# A helical minibinder against Mini-ribonuclease 3

The starting design was a 71-residue minibinder that laid two helices against Mini-ribonuclease 3 from Dialister hominis. All structures and outcomes described here were computed from models of the interface, not measured.

Target sequence: MDALTLAYIGDVCWSFFIRKALIDTGIYNVQILNSLASEMVSAKWQSRILFDIMELLSDRELKVCKRARNTHSNVPKSATVEEYRESTAFEALIGYLYLSGQTERQNFIMDRGLRFLAEEMNDEG

Starting binder sequence: LSVRQKMGIVTAKLNKVTAKAEKVVAQIAAAEAAGESKKVLRRLSRKFRRLIKQVIELIKEFFRLQFEYLN

Co-folded model of the target and the binder:
């Protein structure tokens, strides 16, 4: 399956996971939830998460990430080329695990991503 | 206090700060409708960002407690 197609569904998986985690905090205001989710799912944070978890990845998972990093047509103006490539790789990894039915592995990766955000996310804005 | 009780305290603080943020969103909408100056809109936007920074710190604390509770 094409790397951008994997990132397509992985984006939805990660966004759903993050939005569910935010709902669990008890926040109910949709504008606040959207603002927080947009920050937490940004290419900046996805790139940093991938860098943090890379040593935990199998050879197969690393190949998925490398293929995704090498598959580009356009880079959003709001991110560096490096951040965009790494964010696409993170989403492709999640999409790969989802479509291959590796539910426990997918949850492990997403939980590590949330843990990283809980430790490293800041107010640099 | 137990971890669960600490999580409840964080949620209560989140509710207070998000309520303040909701009021600022309403103030921004009213200022836009009234055609108020860019200076007024920038001041309100800075207030909103300060409140969101507080929310970010609180959700980080909530997630740390949640991980502690589960582990």
């Amino acid at each position: 399956m094409d790397a951008l197609t994997l990132a397509y569904i992985g984006d939805v998986c990660w966004s759903f996971f993050i939005r569910k985690a935010l709902i669990d905090t008890g926040i109910y205001n949709v504008q606040i939830l959207n603002s927080l989710a947009s920050e937490m799912v940004s290419a900046k944070w996805q790139s940093r998460i991938l860098f943090d978890i890379m040593e935990l990845l199998s050879d197969r998972e690393l190949k998925v990430c490398k293929r995704a990093r090498n598959t580009h047509s356009n880079v959003p103006k709001s991110a560096t080329v490096e951040e965009y490539r790494e964010s696409t790789a993170f989403e492709a990894l999640i999409g790969y695990l989802y479509l291959s039915g590796q539910t426990e592995r997918q949850n492990f990766i997403m939980d590590r991503g949330l843990r990283f955000l809980a430790e490293e996310m800041n107010d640099e804005g | 206090l137990s971890v669960r009780q600490k999580m409840g305290i964080v949620t209560a603080k989140l509710n207070k700060v998000t309520a303040k943020a909701e009021k600022v969103v309403a103030q921004i909408a009213a200022a836009e409708a009234a055609g108020e100056s860019k200076k007024v809109l920038r001041r309100l936007s800075r207030k909103f960002r300060r409140l969101i920074k507080q929310v970010i710190e609180l959700i980080k604390e909530f997630f740390r407690l949640q991980f502690e509770y589960l582990n």

The binder's first helix ran past target T25, I27 and N29. Its second helix made most of the contacts, with F48 and I52 against target I32, and V55, I56 and I59 around target L36. Farther along, binder K60, F63, R64 and F67 covered a surface that included target M40, L114, A118 and M121. Each variant was made from, and compared with, the best design up to that point, called the parent sequence.

## Beside target T25 and L36

T11H was predicted to enhance affinity. The histidine kept the threonine's hydrogen bond to the backbone of target T25, so that bond alone did not explain the gain. Elsewhere, binder T18 and A21 reached target I32 and binder V25 reached target Q31, while binder L14 left target I27. The first helix may have settled into a better position. T11H was carried forward.

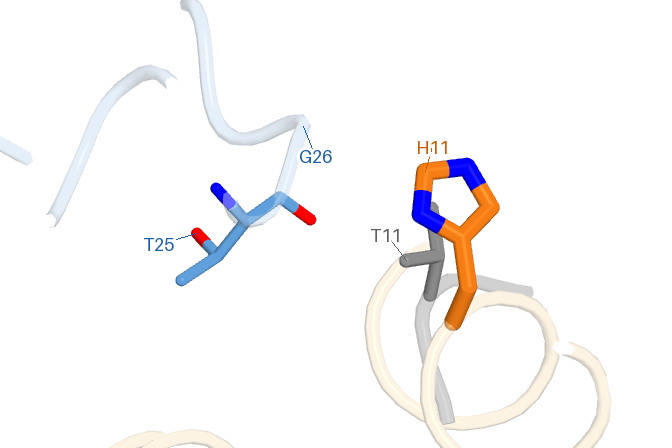
T11H beside target T25 and G26, with the old side chain in gray, the new one in orange and target residues in blue. Each close-up shows one of several predicted models, with close polar atoms joined by dashes; the description keeps to bonds found in a majority of the models.

The computed effect of V55L with I56R on binding was an improvement. Both original side chains had rested on target L36. Afterwards, L55 only grazed target I32 and L36, and R56 lay against target M121. Binder I59 traded target L36 for L22 and I27, and binder T18 lost its contacts. Arginine's long aliphatic stem can lie along a methionine while its charge stays exposed, which may have suited this site, but neither edit was tested alone. Both entered the parent sequence.

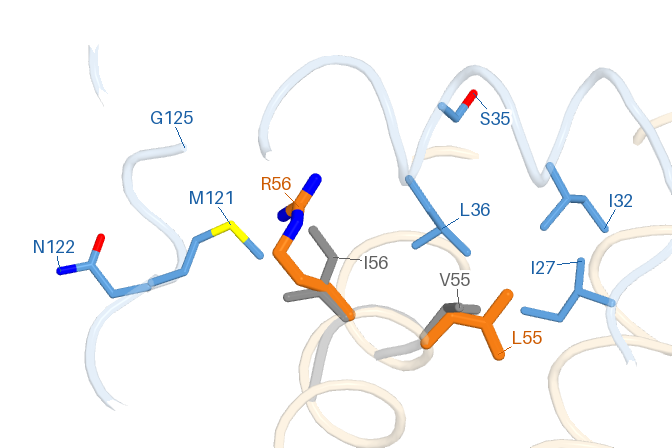
V55L and I56R among target I27, I32, S35, L36 and M121.

## The ends of the second helix's contact face

Relative to the parent sequence, R56D with F67Y weakened the predicted association. D56 gave up target M121 and placed a negative charge near target E39. Y67 formed a hydrogen bond to target R115 but lost the phenylalanine's contacts with target D111 and L114. Binder K60 also lost its hydrogen bond to the backbone of target M121. Charge repulsion was a plausible cause, though its share could not be separated from the tyrosine's.

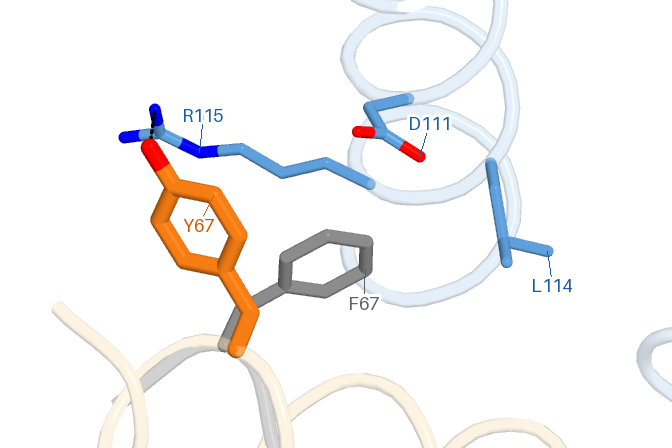
F67Y next to target D111, L114 and R115.

With F48I, the binder's modelled hold on the target loosened. The phenylalanine had covered target I32 and S35, whereas the isoleucine found no lasting partner. Since both are hydrophobic, this single edit suggested that the site needed the reach or broad face of the ring. F48 stayed.

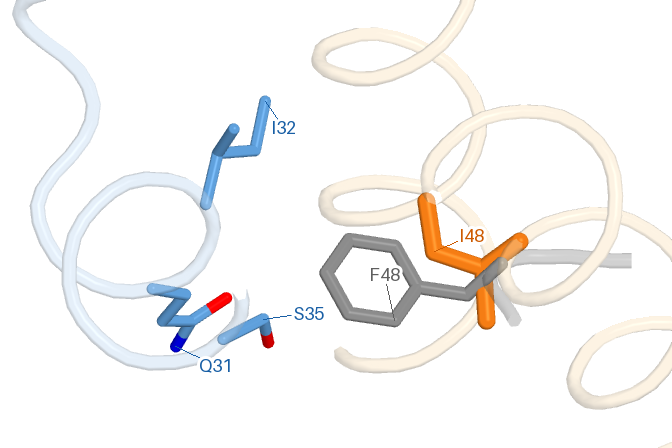
F48I opposite target Q31, I32 and S35.

## The central patch around target L22 and L36

The L14I, E57F and I59E variant was roughly neutral for predicted affinity. I14 only skimmed target I27, which the leucine had contacted fully, and F57 reached target D123 from a previously idle position. E59 kept the isoleucine's contacts with target L22, T25 and I27 and added a hydrogen bond to T25. That bond may have offset the cost of a charge in hydrophobic surroundings, or the edits may have cancelled out. None was kept.

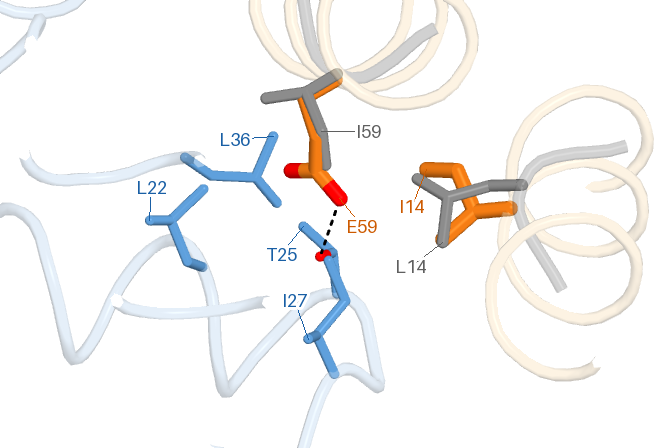
I59E and L14I with target L22, T25, I27 and L36.

Judged against the parent sequence, the effect of F63Y on computed binding was about neutral. The ring still sat against target A21, T25 and L114, and the tyrosine added a hydrogen bond to the A21 backbone. A hydroxyl must shed water to enter an interface, so the new bond may only have repaid that cost. The edit was not adopted.

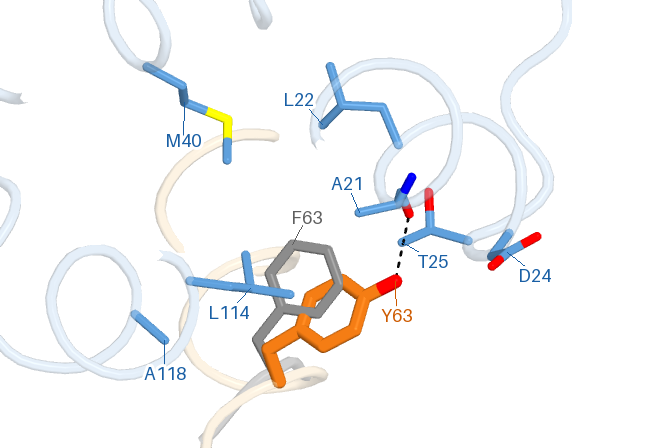
F63Y surrounded by target A21, L22, T25, M40 and L114.

Together, I59A, K60R and F63V greatly weakened the predicted association. Where I59 had spanned target L22, T25 and I27, alanine scarcely reached L22. V63 touched target L114 and A118 but lost A21 and T25. R60 hydrogen-bonded to the backbones of target A118 and M121, yet the variant still fared poorly. Shrinking two central hydrophobic side chains at once probably left the interface underfilled.

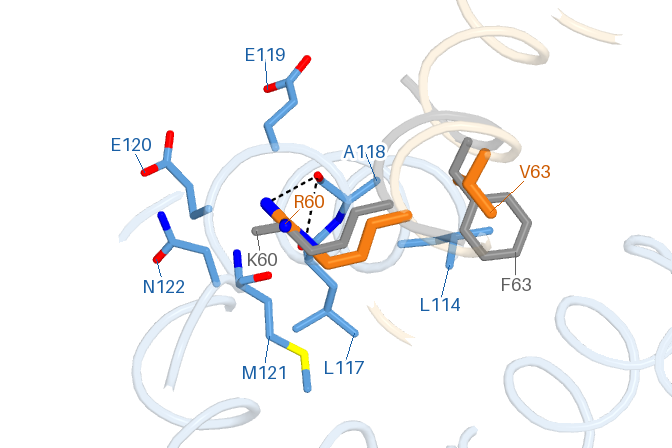
K60R and F63V along target L114, A118, M121 and N122.

With I52V, L55Q and R56E, the expected hold on the target loosened sharply. In the parent sequence, these positions had touched target I32, S35, L36 and M121. The variant could not be placed reliably on the target, so there were no new contacts to interpret. Reduced hydrophobic surface and an acid near target E39 were possible causes, inferred from chemistry alone.

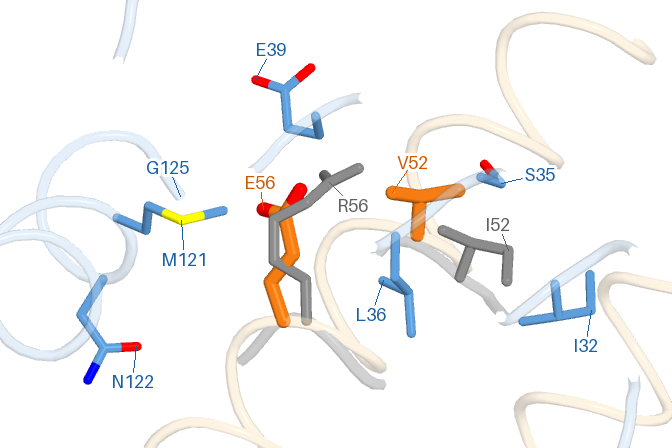
R56E and I52V with target I32, S35, L36, E39 and M121.

## Around target M40 and A118

The K60M, F63W and L70N variant was computed to enhance affinity. M60 lost the lysine's hydrogen bond to the backbone of target M121, but stayed against A118 and M121 and also reached target M40. W63 kept target A21 and L114 while exchanging T25 for L22 and M40. Binder I59 moved from target T25 to L36, and position 70 had no stable contact before or after. Fuller nonpolar coverage around target M40 was the likely benefit, although no single edit could be credited. All three joined the parent sequence.

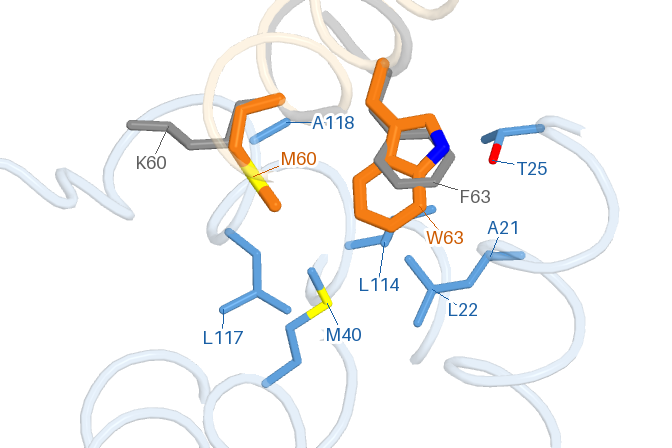
F63W and K60M with target A21, L22, M40, L114 and A118.

The net effect of K53A, I59L and R64Q on predicted binding was neutral. Position 53 made no lasting contact as either residue. L59 retained target L22, I27 and L36 and added T25, while Q64 preserved the hydrogen bond to the backbone of target A118 and also touched E119. The replacements apparently did much the same work as the originals, and they were not carried forward.

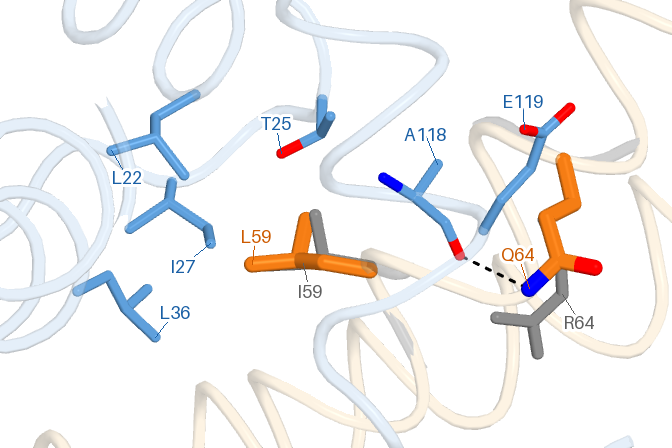
I59L and R64Q with target L22, T25, I27, L36, A118 and E119.

## Facing target I27 and I32

Compared with the parent sequence, H11T, A21I and F62L weakened the modelled association. The restored threonine did not make the histidine's hydrogen bond to the backbone of target T25. I21 met target I32 as alanine had, but binder F48 lost its contact there, perhaps displaced by the larger neighbour. L62 leaned more fully on target T25 than phenylalanine had. The result agreed with the earlier advantage of H11, without isolating it.

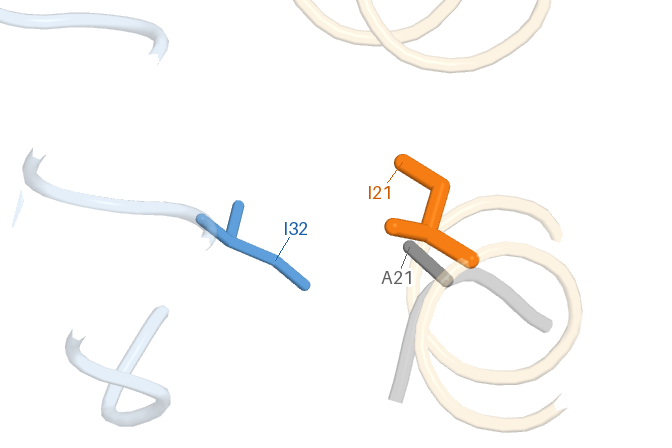
A21I beside target I32.

With L55W alone, the predicted hold became far looser. Leucine had contacted only target L36, whereas tryptophan spread across target L22, I27, I32 and L36. Around it, binder L14 lost target I27, binder F48 lost target S35, and binder I59 shifted from target L22 to T25. The bulky ring seemed to gain its contacts at its neighbours' expense, a reminder that one residue can touch more of the target while the overall fit suffers. L55 stayed.

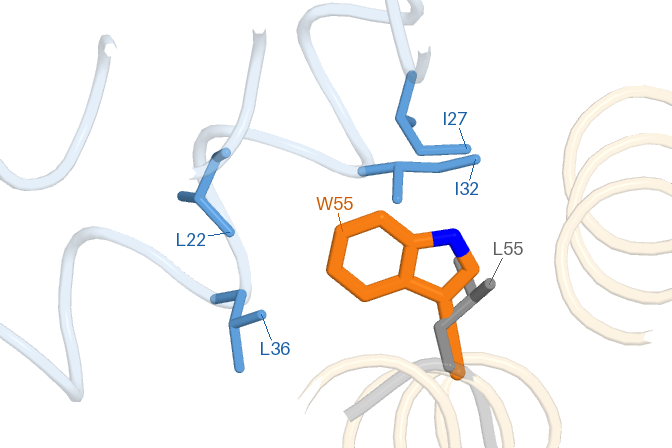
L55W among target L22, I27, I32 and L36.

## The rim of the interface

R56K was an affinity-neutral edit in the models. In this parent sequence, R56 formed a salt bridge with target E39, and lysine formed one too. The positive charge appeared to matter more than which side chain supplied it. Arginine was retained.

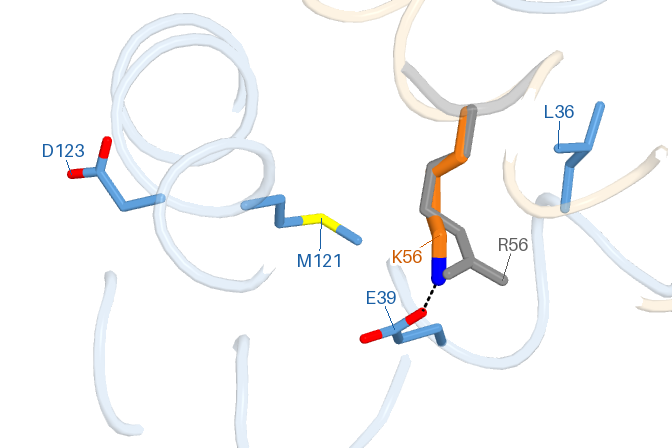
R56K near target L36, E39, M121 and D123.

The computed effect of L14M with E22K on binding was neutral. Position 14 moved from target I27 to T25, and position 22 stayed against target N29 despite the reversed charge, consistent with an uncharged partner having little preference. Farther away, binder M60 gained target L117 and binder R64 lost its contacts with target A118. Neither edit was kept.

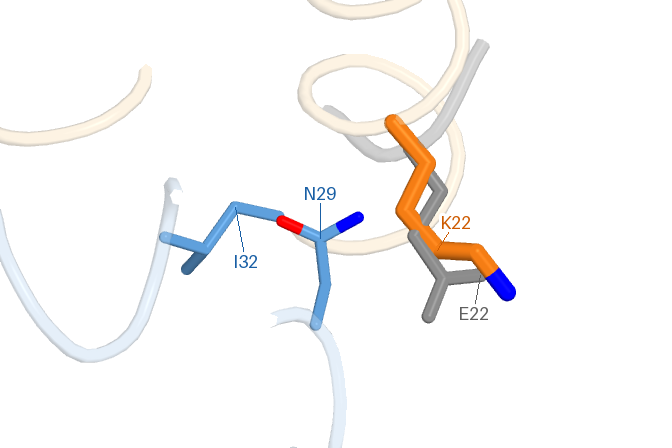
E22K beside target N29 and I32.

Relative to the parent sequence, F67V did not appreciably alter the predicted association. Valine kept the contact with target R115 but no longer reached L114. Binder W63 also covered target L114, which may have made the ring at position 67 dispensable. The parent sequence was unchanged.

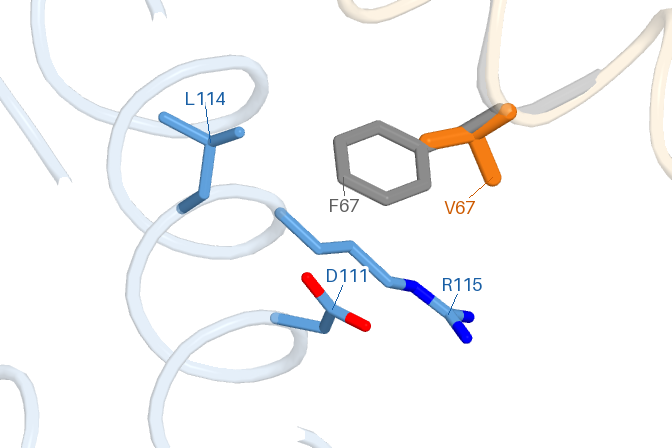
F67V opposite target D111, L114 and R115.

With E57A, the binder's expected hold was essentially unchanged. The glutamate had no regular partner on the target, and alanine only brushed target N122. This position probably contributed little to the interface, and the edit was not adopted.

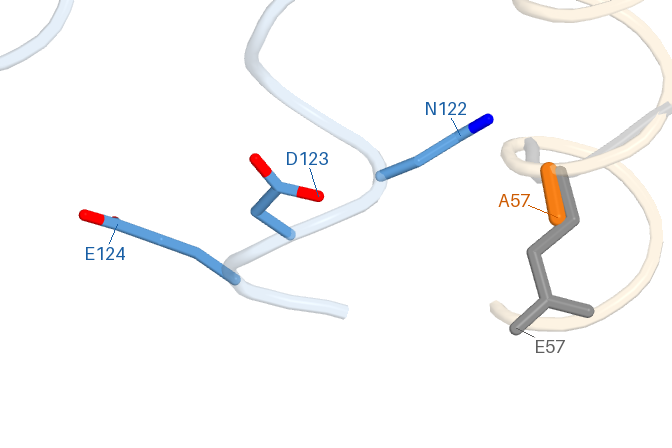
E57A near target N122, D123 and E124.

The V25N, I52Q and R56E variant was predicted to reduce affinity. N25 made only glancing contact with target Q31, where valine had rested firmly. Q52 kept target S35 but lost the hydrophobic I32 and L36. E56 lay against target M121 with no salt bridge to E39, and binder M60 lost target M40. Both the polar replacements and the charge reversal could have contributed, and none of the edits was kept.

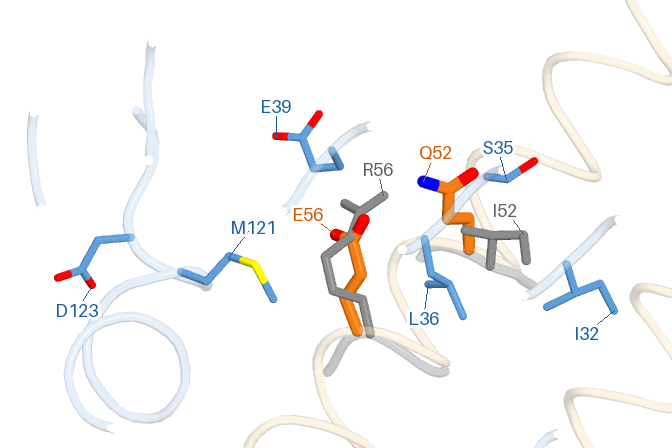
I52Q and R56E with target I32, S35, L36, E39 and M121.

## The whole interface

The best design was the K60M, F63W and L70N variant, which also carried T11H, V55L and I56R. Its predicted binding was far better than that of the starting design, and its interface was modelled with confidence.

Final binder sequence: LSVRQKMGIVHAKLNKVTAKAEKVVAQIAAAEAAGESKKVLRRLSRKFRRLIKQLRELIMEFWRLQFEYNN

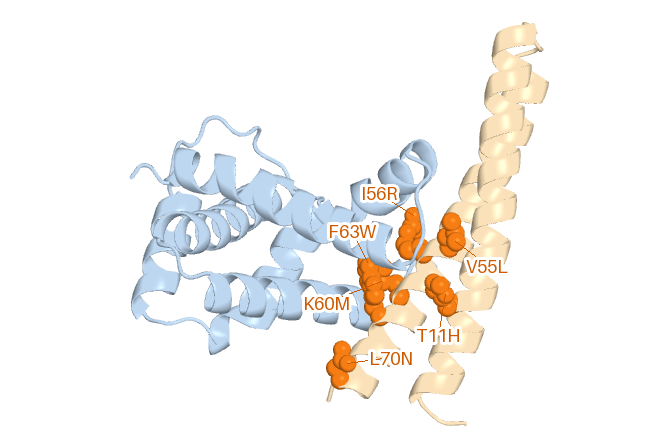
The final complex, with the target in pale blue, the binder in pale orange and side chains that differ from the start as orange spheres.

The predictions favored a continuous hydrophobic face on the binder's second helix. F48 and I52 covered target I32 and S35, a medium-sized residue at 55 met target L36, and isoleucine or leucine at 59 bridged target L22, I27 and L36. Position 63 suited a large aromatic, with the best result coming from W63 and M60 together over target M40. Around this core, the models favored histidine at 11 for the backbone of target T25 and arginine or lysine at 56 for target E39. Binder positions 14, 22, 53, 57, 64 and 67 each accepted a replacement with little net change, though most were tested in combination.

The clearest things to avoid, each shown by a single edit, were replacing the ring at 48 with isoleucine and placing tryptophan at 55. Combined edits also argued against small residues at both 59 and 63, polar residues at 52 or 55, and an acid at 56, which accompanied weaker predicted binding every time it appeared. Overall, the predictions favored nonpolar side chains sized to fill the central patch without crowding one another, with a positive charge facing target E39.